Student: The target is DBY00_08450, a UPF0102 protein from Bacteroidota, or possibly one domain of it: MTIDEKKIISPSYALGIEGEDMAADYLSSSGYVILERRFRIHSIEIDIIASKGKELVFVEVKTRSSDFFASPESAVNVKKQKRMILAADYYVRERGIDAEIRFDIVSVVRNRDTEHISHIKNAFPPFV

The starting design is a 64-residue minibinder: MEGLSEETKREVEEDREEVKRIVEEYGVKDLAEFVRVLNEISDGMPSSKVRRLRRMAAIYFALQ

Folding the sequences together gives this model.
């Protein structure tokens, strides 16, 4: 019997997974089709890839446990934006997808008493 | 490039070079100008190629 198959999930990691699940459910209930979760390419990870109509959306999920507003401007820095644009470009080329690309943030604030989801569309342009 | 086909690698390189040529030929200074120029010169170009060039231009100017 091997003990290395026993896994312990830290509270902060569990919060992140639960937040991503909530974001996916929110998007699905909003009419999006979830195409990928935790997609990895070229050492870049995209939390959720979804579609609605003619749009292909690459979503960053931000999970927080506090009611106090964290700085929304710290959501995705320019280096991360470049990496997400690159990952999106690779994704559509490999799959032969001809669609407009959009980058969104889903912000999840969750604690014992509060659950709030904000969907920020076009969080940064696909051209920058 | 993890998991990328050779065809995709060639297409990326070709599109990068085309973005560079457009920037140099038209004296493009930023992404907004690139999009405007591309709209003017893209007559007859497949929409998929126009989209690829816009994405590549975004990457190009982010590296500047």
């Amino acid at each position: 019997m091997t003990i290395d198959e026993k896994k312990i999930i830290s509270p902060s990691y569990a919060l992140g997974i639960e937040g991503e699940d909530m974001a996916a459910d929110y998007l699905s209930s909003s009419g999006y089709v979830i195409l990928e979760r935790r997609f990895r390419i070229h050492s870049i990870e995209i939390d959720i890839i979804a579609s609605k109509g003619k749009e292909l959306v690459f979503v960053e999920v931000k999970t927080r446990s506090s009611d106090f507003f964290a700085s929304p401007e710290s959501a995705v820095n320019v280096k991360k934006q470049k990496r997400m644009i690159l990952a999106a470009d690779y994704y559509v080329r490999e799959r032969g997808i001809d669609a407009e690309i959009r980058f969104d943030i889903v912000s999840v604030v969750r604690n014992r008493d509060t659950e709030h989801i904000s969907h920020i569309k076009n969080a940064f342009p696909p051209f920058v | 490039m993890e998991g990328l086909s050779e065809e995709t690698k060639r297409e990326v390189e070709e599109d990068r070079e085309e973005v560079k040529r457009i920037v140099e030929e038209y004296g493009v200074k930023d992404l907004a100008e690139f999009v405007r120029v591309l709209n003017e010169i893209s007559d007859g170009m497949p929409s998929s190629k126009v989209r690829r060039l816009r994405r590549m231009a975004a990457i190009y100017f982010a590296l500047q």

Where does it sit?

Tutor: Against the target's helix from K82 to E94, the following stretch from D98 to I101, and nearby residues such as I41 and F127. Structures and binding changes alike are computed, reflecting how a model rates each variant's interface, and none is measured. Each step modifies the baseline, the best design so far.

Student: What do the binder substitutions M1R and R52W do?

Tutor: Predicted binding is greatly reduced, and the model cannot place the variant confidently. M1, in the opening loop, has no steady target contact. R52, in helix 3, rests against the target's R93 despite their like charges. Tryptophan removes that repulsion but may be too bulky, though either substitution could be responsible.

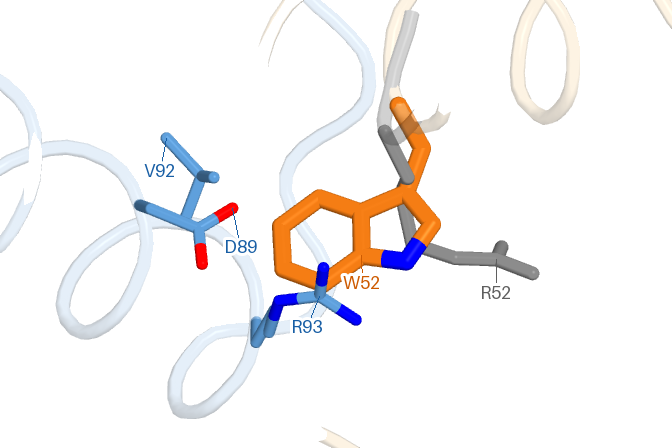
R52W is overlaid on the earlier pose near target D89, V92 and R93, with the old side chain gray, the new one orange and target residues blue. These views use one predicted model apiece and draw its polar contacts as dashes; only those that persist from model to model count as bonds in the text.

Student: And R55L, also in helix 3?

Tutor: Predicted affinity decreases. R55 lies against the target's D89 and I101 and forms a salt bridge with D89, although it is also near the positive R93. Leucine cannot make that bridge, which this version of the binder may need, and no reliable pose emerges.

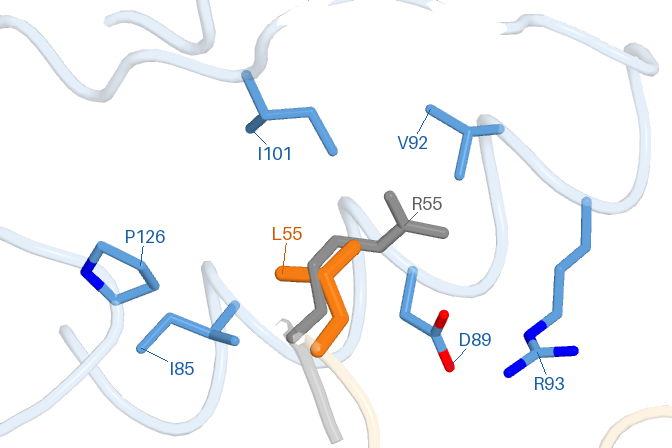
R55L is shown with target D89, V92, R93 and I101.

Student: How about E2D with R54L?

Tutor: The pair underperforms in silico, with an uncertain placement. E2, in the opening loop, only grazes the target's I41 and H42, while R54 in helix 3 pairs with the target's E100 and leans on F127. Losing that charge pair seems the likelier cost, but it is not isolated.

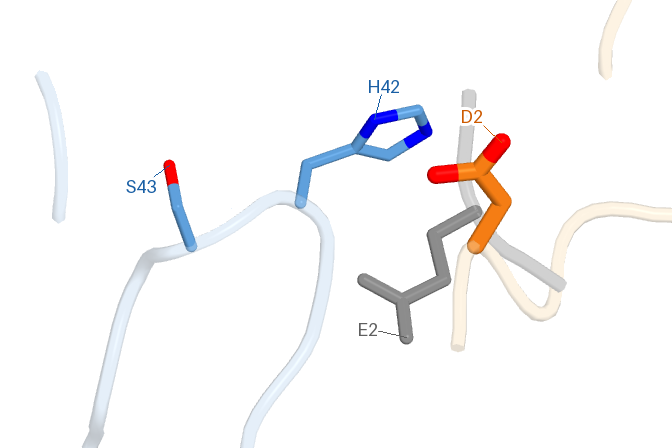
E2D appears beside target H42 and S43.

Student: What about T8N and R55Q?

Tutor: They rank far worse, leaving no dependable pose. T8, in helix 1, touches the target's R93 and hydrogen bonds to E94. Asparagine is less suited to a helix, and glutamine lacks the charge to pair with the target's D89, so both could contribute.

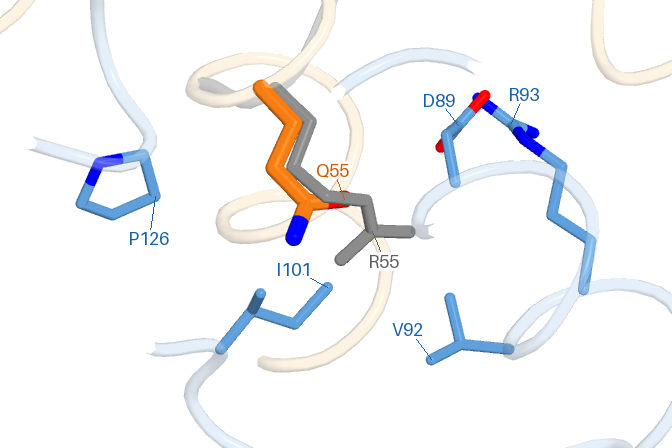
R55Q is laid onto the earlier pose near target D89, R93 and I101.

Student: What does R52S do alone?

Tutor: Predicted binding is essentially unchanged. Serine hardly reaches the target's R93, and the binder's S47 loses its hydrogen bond to the target's D98. Relief from repulsion may offset the lost contacts. The starting design remains the baseline.

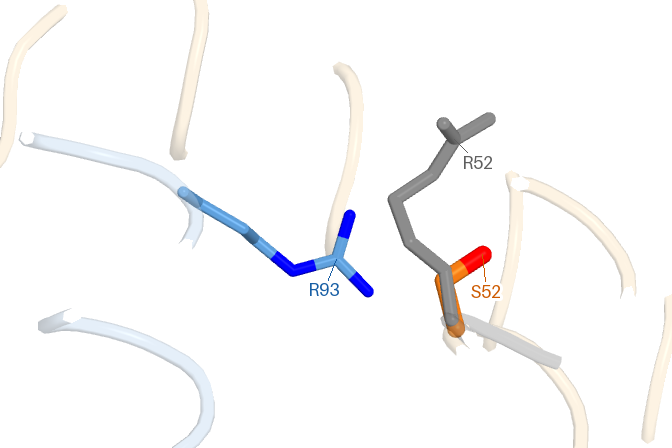
R52S is drawn with target R93.

Student: And V35D, in helix 2?

Tutor: It ranks about the same and is not kept. Neither valine nor aspartate holds a steady target contact, which may explain the tolerance. The salt bridge from the binder's R54 to the target's E100 disappears, so that bridge appears dispensable here.

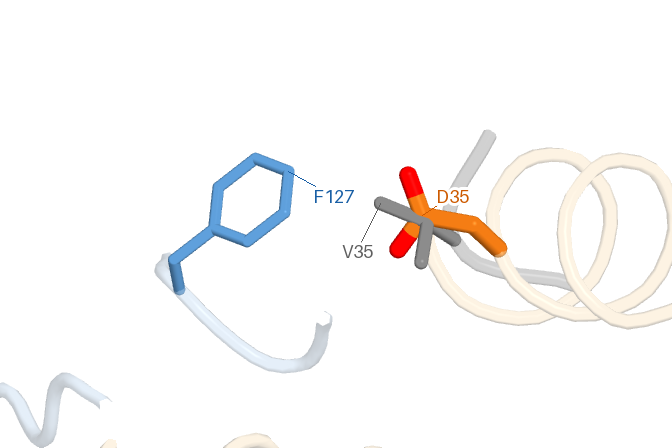
V35D is shown near target F127.

Student: What happens with R52K and I59V?

Tutor: Predicted binding is improved, and both enter the baseline. K52 meets the target's R93 much as arginine does. V59, further along helix 3, keeps isoleucine's contacts with the target's I85 and L86 and adds K82, while the binder's S47 loses its bond to D98. The smaller side chain may let the helices settle together, but the credit cannot be divided.

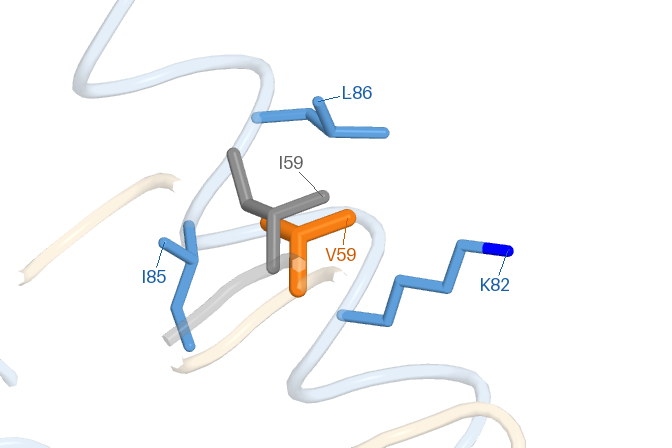
I59V is shown with target K82, I85 and L86.

Student: How does S48F fare?

Tutor: Predicted affinity drops sharply, and the pose becomes uncertain. S48, early in helix 3, sits against the target's D98. A large nonpolar ring would plausibly crowd that aspartate and shield its charge from water.

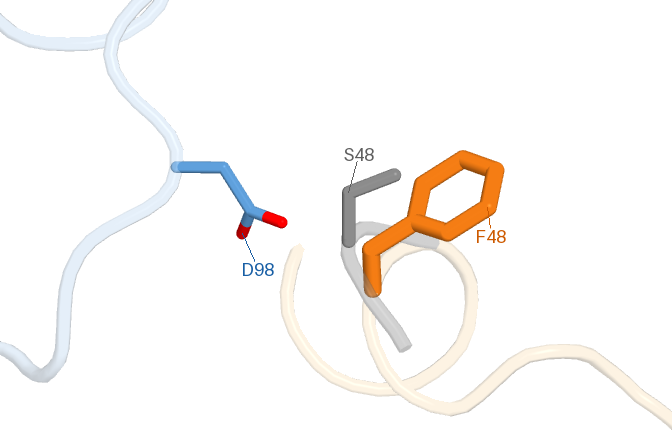
S48F appears beside target D98.

Student: And D15W, in helix 1?

Tutor: It ranks far worse, with no trustworthy placement. D15 forms a salt bridge with the target's R93. Tryptophan can stack against arginine, but here that apparently cannot replace a compact, negative partner.

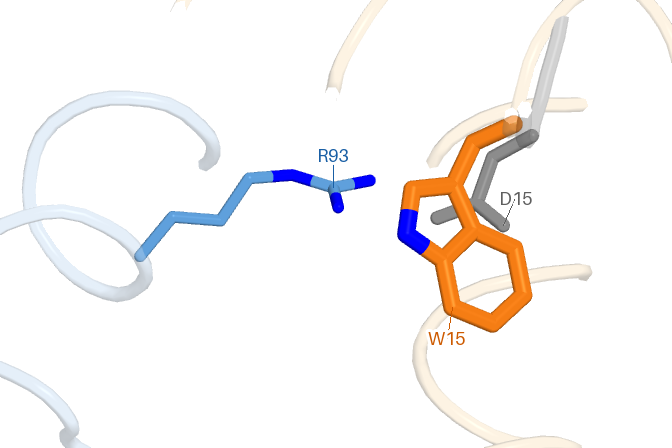
D15W is overlaid on the earlier pose next to target R93.

Student: What about E2R with E11T?

Tutor: Predicted binding is strongly reduced, and the model finds no convincing pose. E2 just brushes the target's H42, and E11 in helix 1 is salt-bridged to the target's R93. The variant reverses one charge and removes another, and branched threonine is a poor helix former. Which matters most is unresolved.

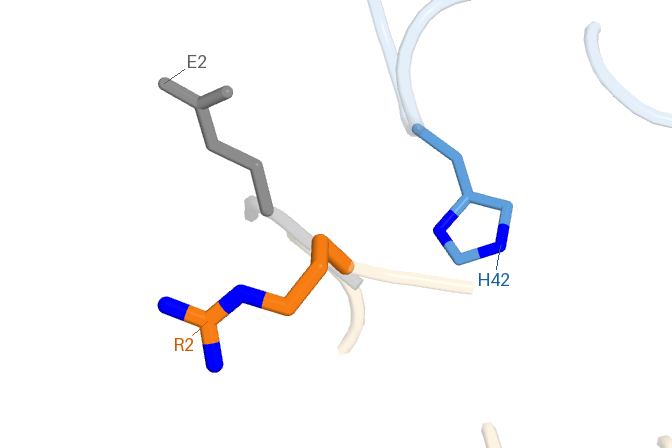
E2R is laid onto the earlier pose near target H42.

Student: And E11S with A58M?

Tutor: This pair outperforms the baseline by a wide margin in silico, and both are carried forward. S11 replaces the salt bridge to the target's R93 with hydrogen bonds, including one involving backbone, so a charge at 11 is not essential. In helix 3, A58 scarcely reaches the target's I85, whereas M58 lies against I101, P125 and F127. Flexible methionine seems well suited to that nonpolar patch.

The binder's L31, A32 and R55 also gain contact with the target's P125, F127 and V92 respectively, while its L4, V12 and S48 lose I41, Y90 and D98. That suggests a shifted fit, to which either substitution may contribute.

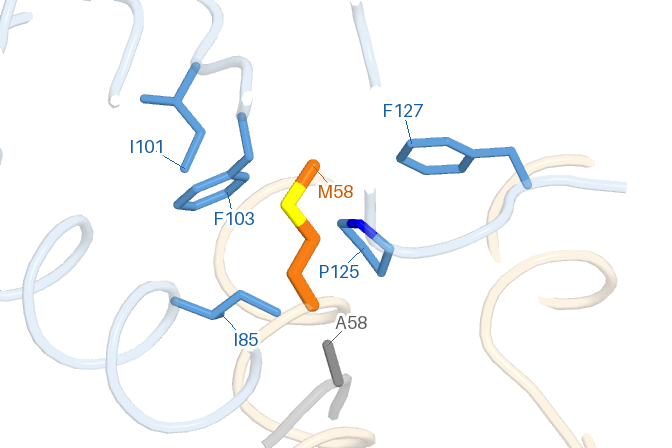
A58M is shown with target I85, I101, F103, P125 and F127.

Student: What follows from S11E and R55K?

Tutor: A large decrease in predicted affinity, without a reliable pose. Restoring glutamate gives up serine's particular hydrogen bonding to the target's R93. Lysine keeps the positive charge but may fit differently against the target's D89, V92 and I101. The two effects cannot be separated.

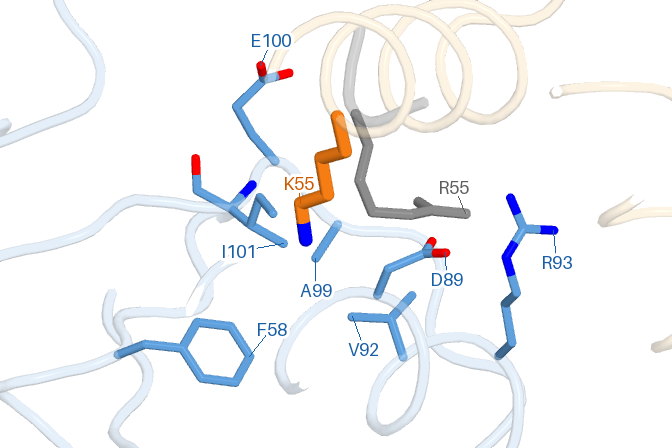
R55K is overlaid on the earlier pose near target D89, V92, R93 and I101.

Student: How do L4F and R55Y do?

Tutor: They underperform badly in silico, and the placement is doubtful. L4, in the opening loop, rests on the target's Y90 and E94, while R55 lies along the target's D89, V92 and I101. Rigid aromatic rings may be too broad for either spot.

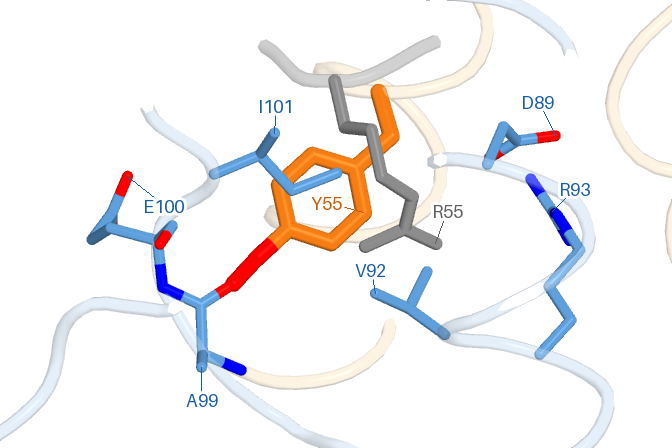
R55Y is drawn with target D89, V92, R93 and I101.

Student: And R55Y with R36W?

Tutor: That also ranks far worse, with no settled pose. R36, in helix 2, makes only glancing contact with the target's V128. Tyrosine at 55 is common to both variants, which makes it the main suspect, although it never appears alone.

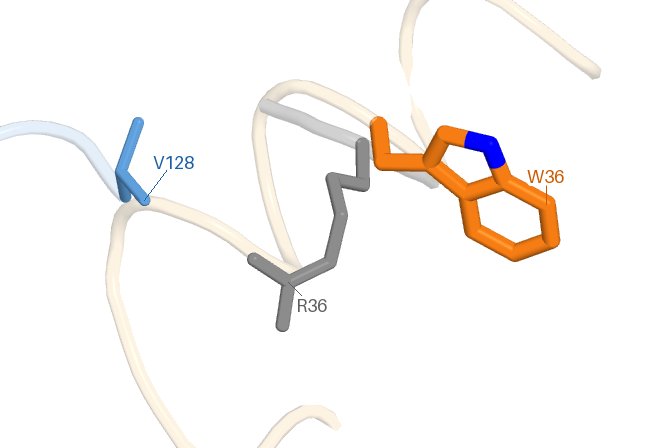
R36W is laid onto the earlier pose beside target V128.

Student: What does D15L do?

Tutor: Predicted binding is greatly reduced, and the pose is again uncertain. Leucine is much smaller than tryptophan, yet it too removes the salt bridge to the target's R93. Together, the two results suggest that lost charge matters more than added bulk.

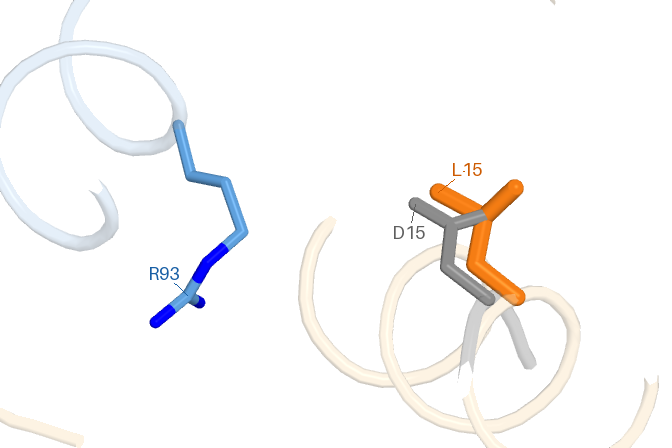
D15L appears next to target R93.

Student: And R55L on the current baseline?

Tutor: This time predicted affinity increases, and it becomes the baseline. L55 keeps contact with the target's D89 and I101 but gives up V92, the salt bridge to D89 and the repulsion from R93. The binder's T8, V12 and D15 gain packing against the target's E94, Y90 and R93 respectively, while V12 leaves R93 and M58 leaves I101.

The same substitution ranks worse on the starting design. Perhaps the intervening changes hold the binder well enough that the bridge is expendable and shedding the repulsion pays off.

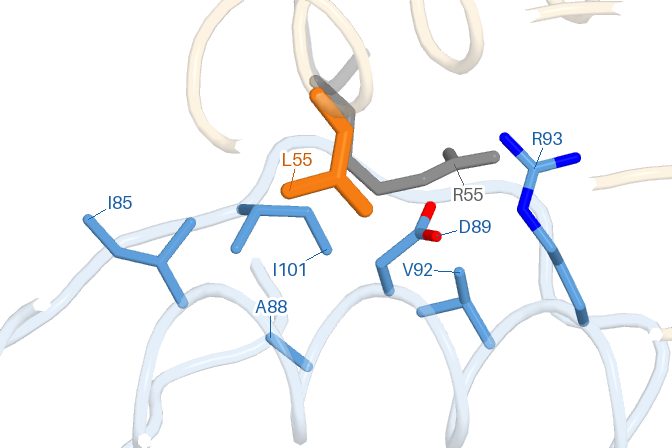
R55L is shown with target I85, A88, D89, V92, R93 and I101.

Student: What about E2G and R51D?

Tutor: The variant ranks far worse and cannot be placed with confidence. E2 now has a backbone hydrogen bond with the target's H42, which a flexible glycine might loosen. R51, in helix 3, bridges the target's D98 and E100 and touches A99. Aspartate would face those acids with another negative charge, the likelier cause, though not an isolated one.

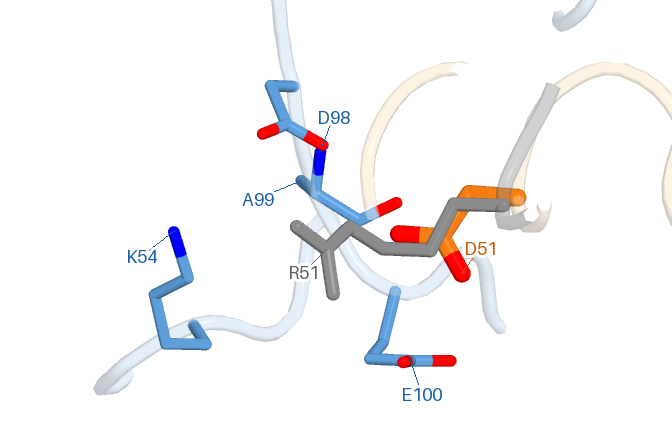
R51D is overlaid on the earlier pose near target D98, A99 and E100.

Student: Which design is best overall?

Tutor: The one carrying E11S, R52K, L55 from R55L, A58M and I59V. It ranks far better than the start, and its predicted interface is confident: MEGLSEETKRSVEEDREEVKRIVEEYGVKDLAEFVRVLNEISDGMPSSKVRKLRLMAMVYFALQ

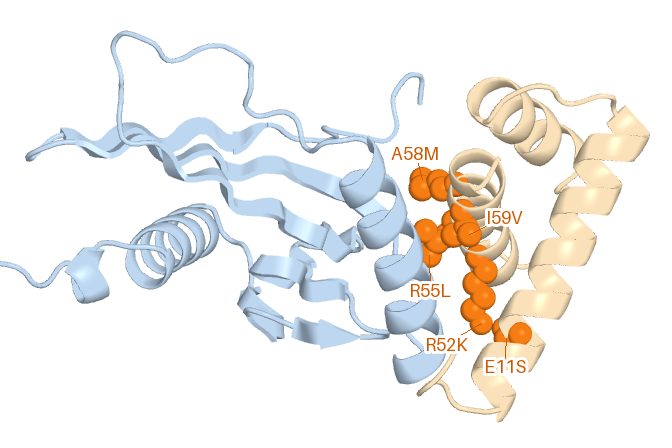
The final complex shows the target in pale blue and the binder in pale orange, with side chains that differ from the start as orange spheres.

Student: So what does this target want from a binder?

Tutor: The predictions favor polar partners for the target's R93 and E94: aspartate at binder position 15, serine at 11, and hydrogen bonds from S5 and T8. Beside them, the binder's L4 and V12 cover the target's Y90. The target's acidic D98 and E100 appear to want a positive partner, chiefly the binder's R51, with R54 in support.

Along helix 3, they favor nonpolar side chains of moderate size: methionine at 58 toward the target's P125, valine at 59 against I85 and L86, and leucine at 55 against D89 and I101. That leucine helps only with the other substitutions in place, and the evidence for 11, 58 and 59 comes from pairs.

They argue most directly against nonpolar replacements at 15 and a bulky ring at 48. Aromatics at 52 or 55 and an acid at 51 also look unfavorable, though each comes with a second substitution.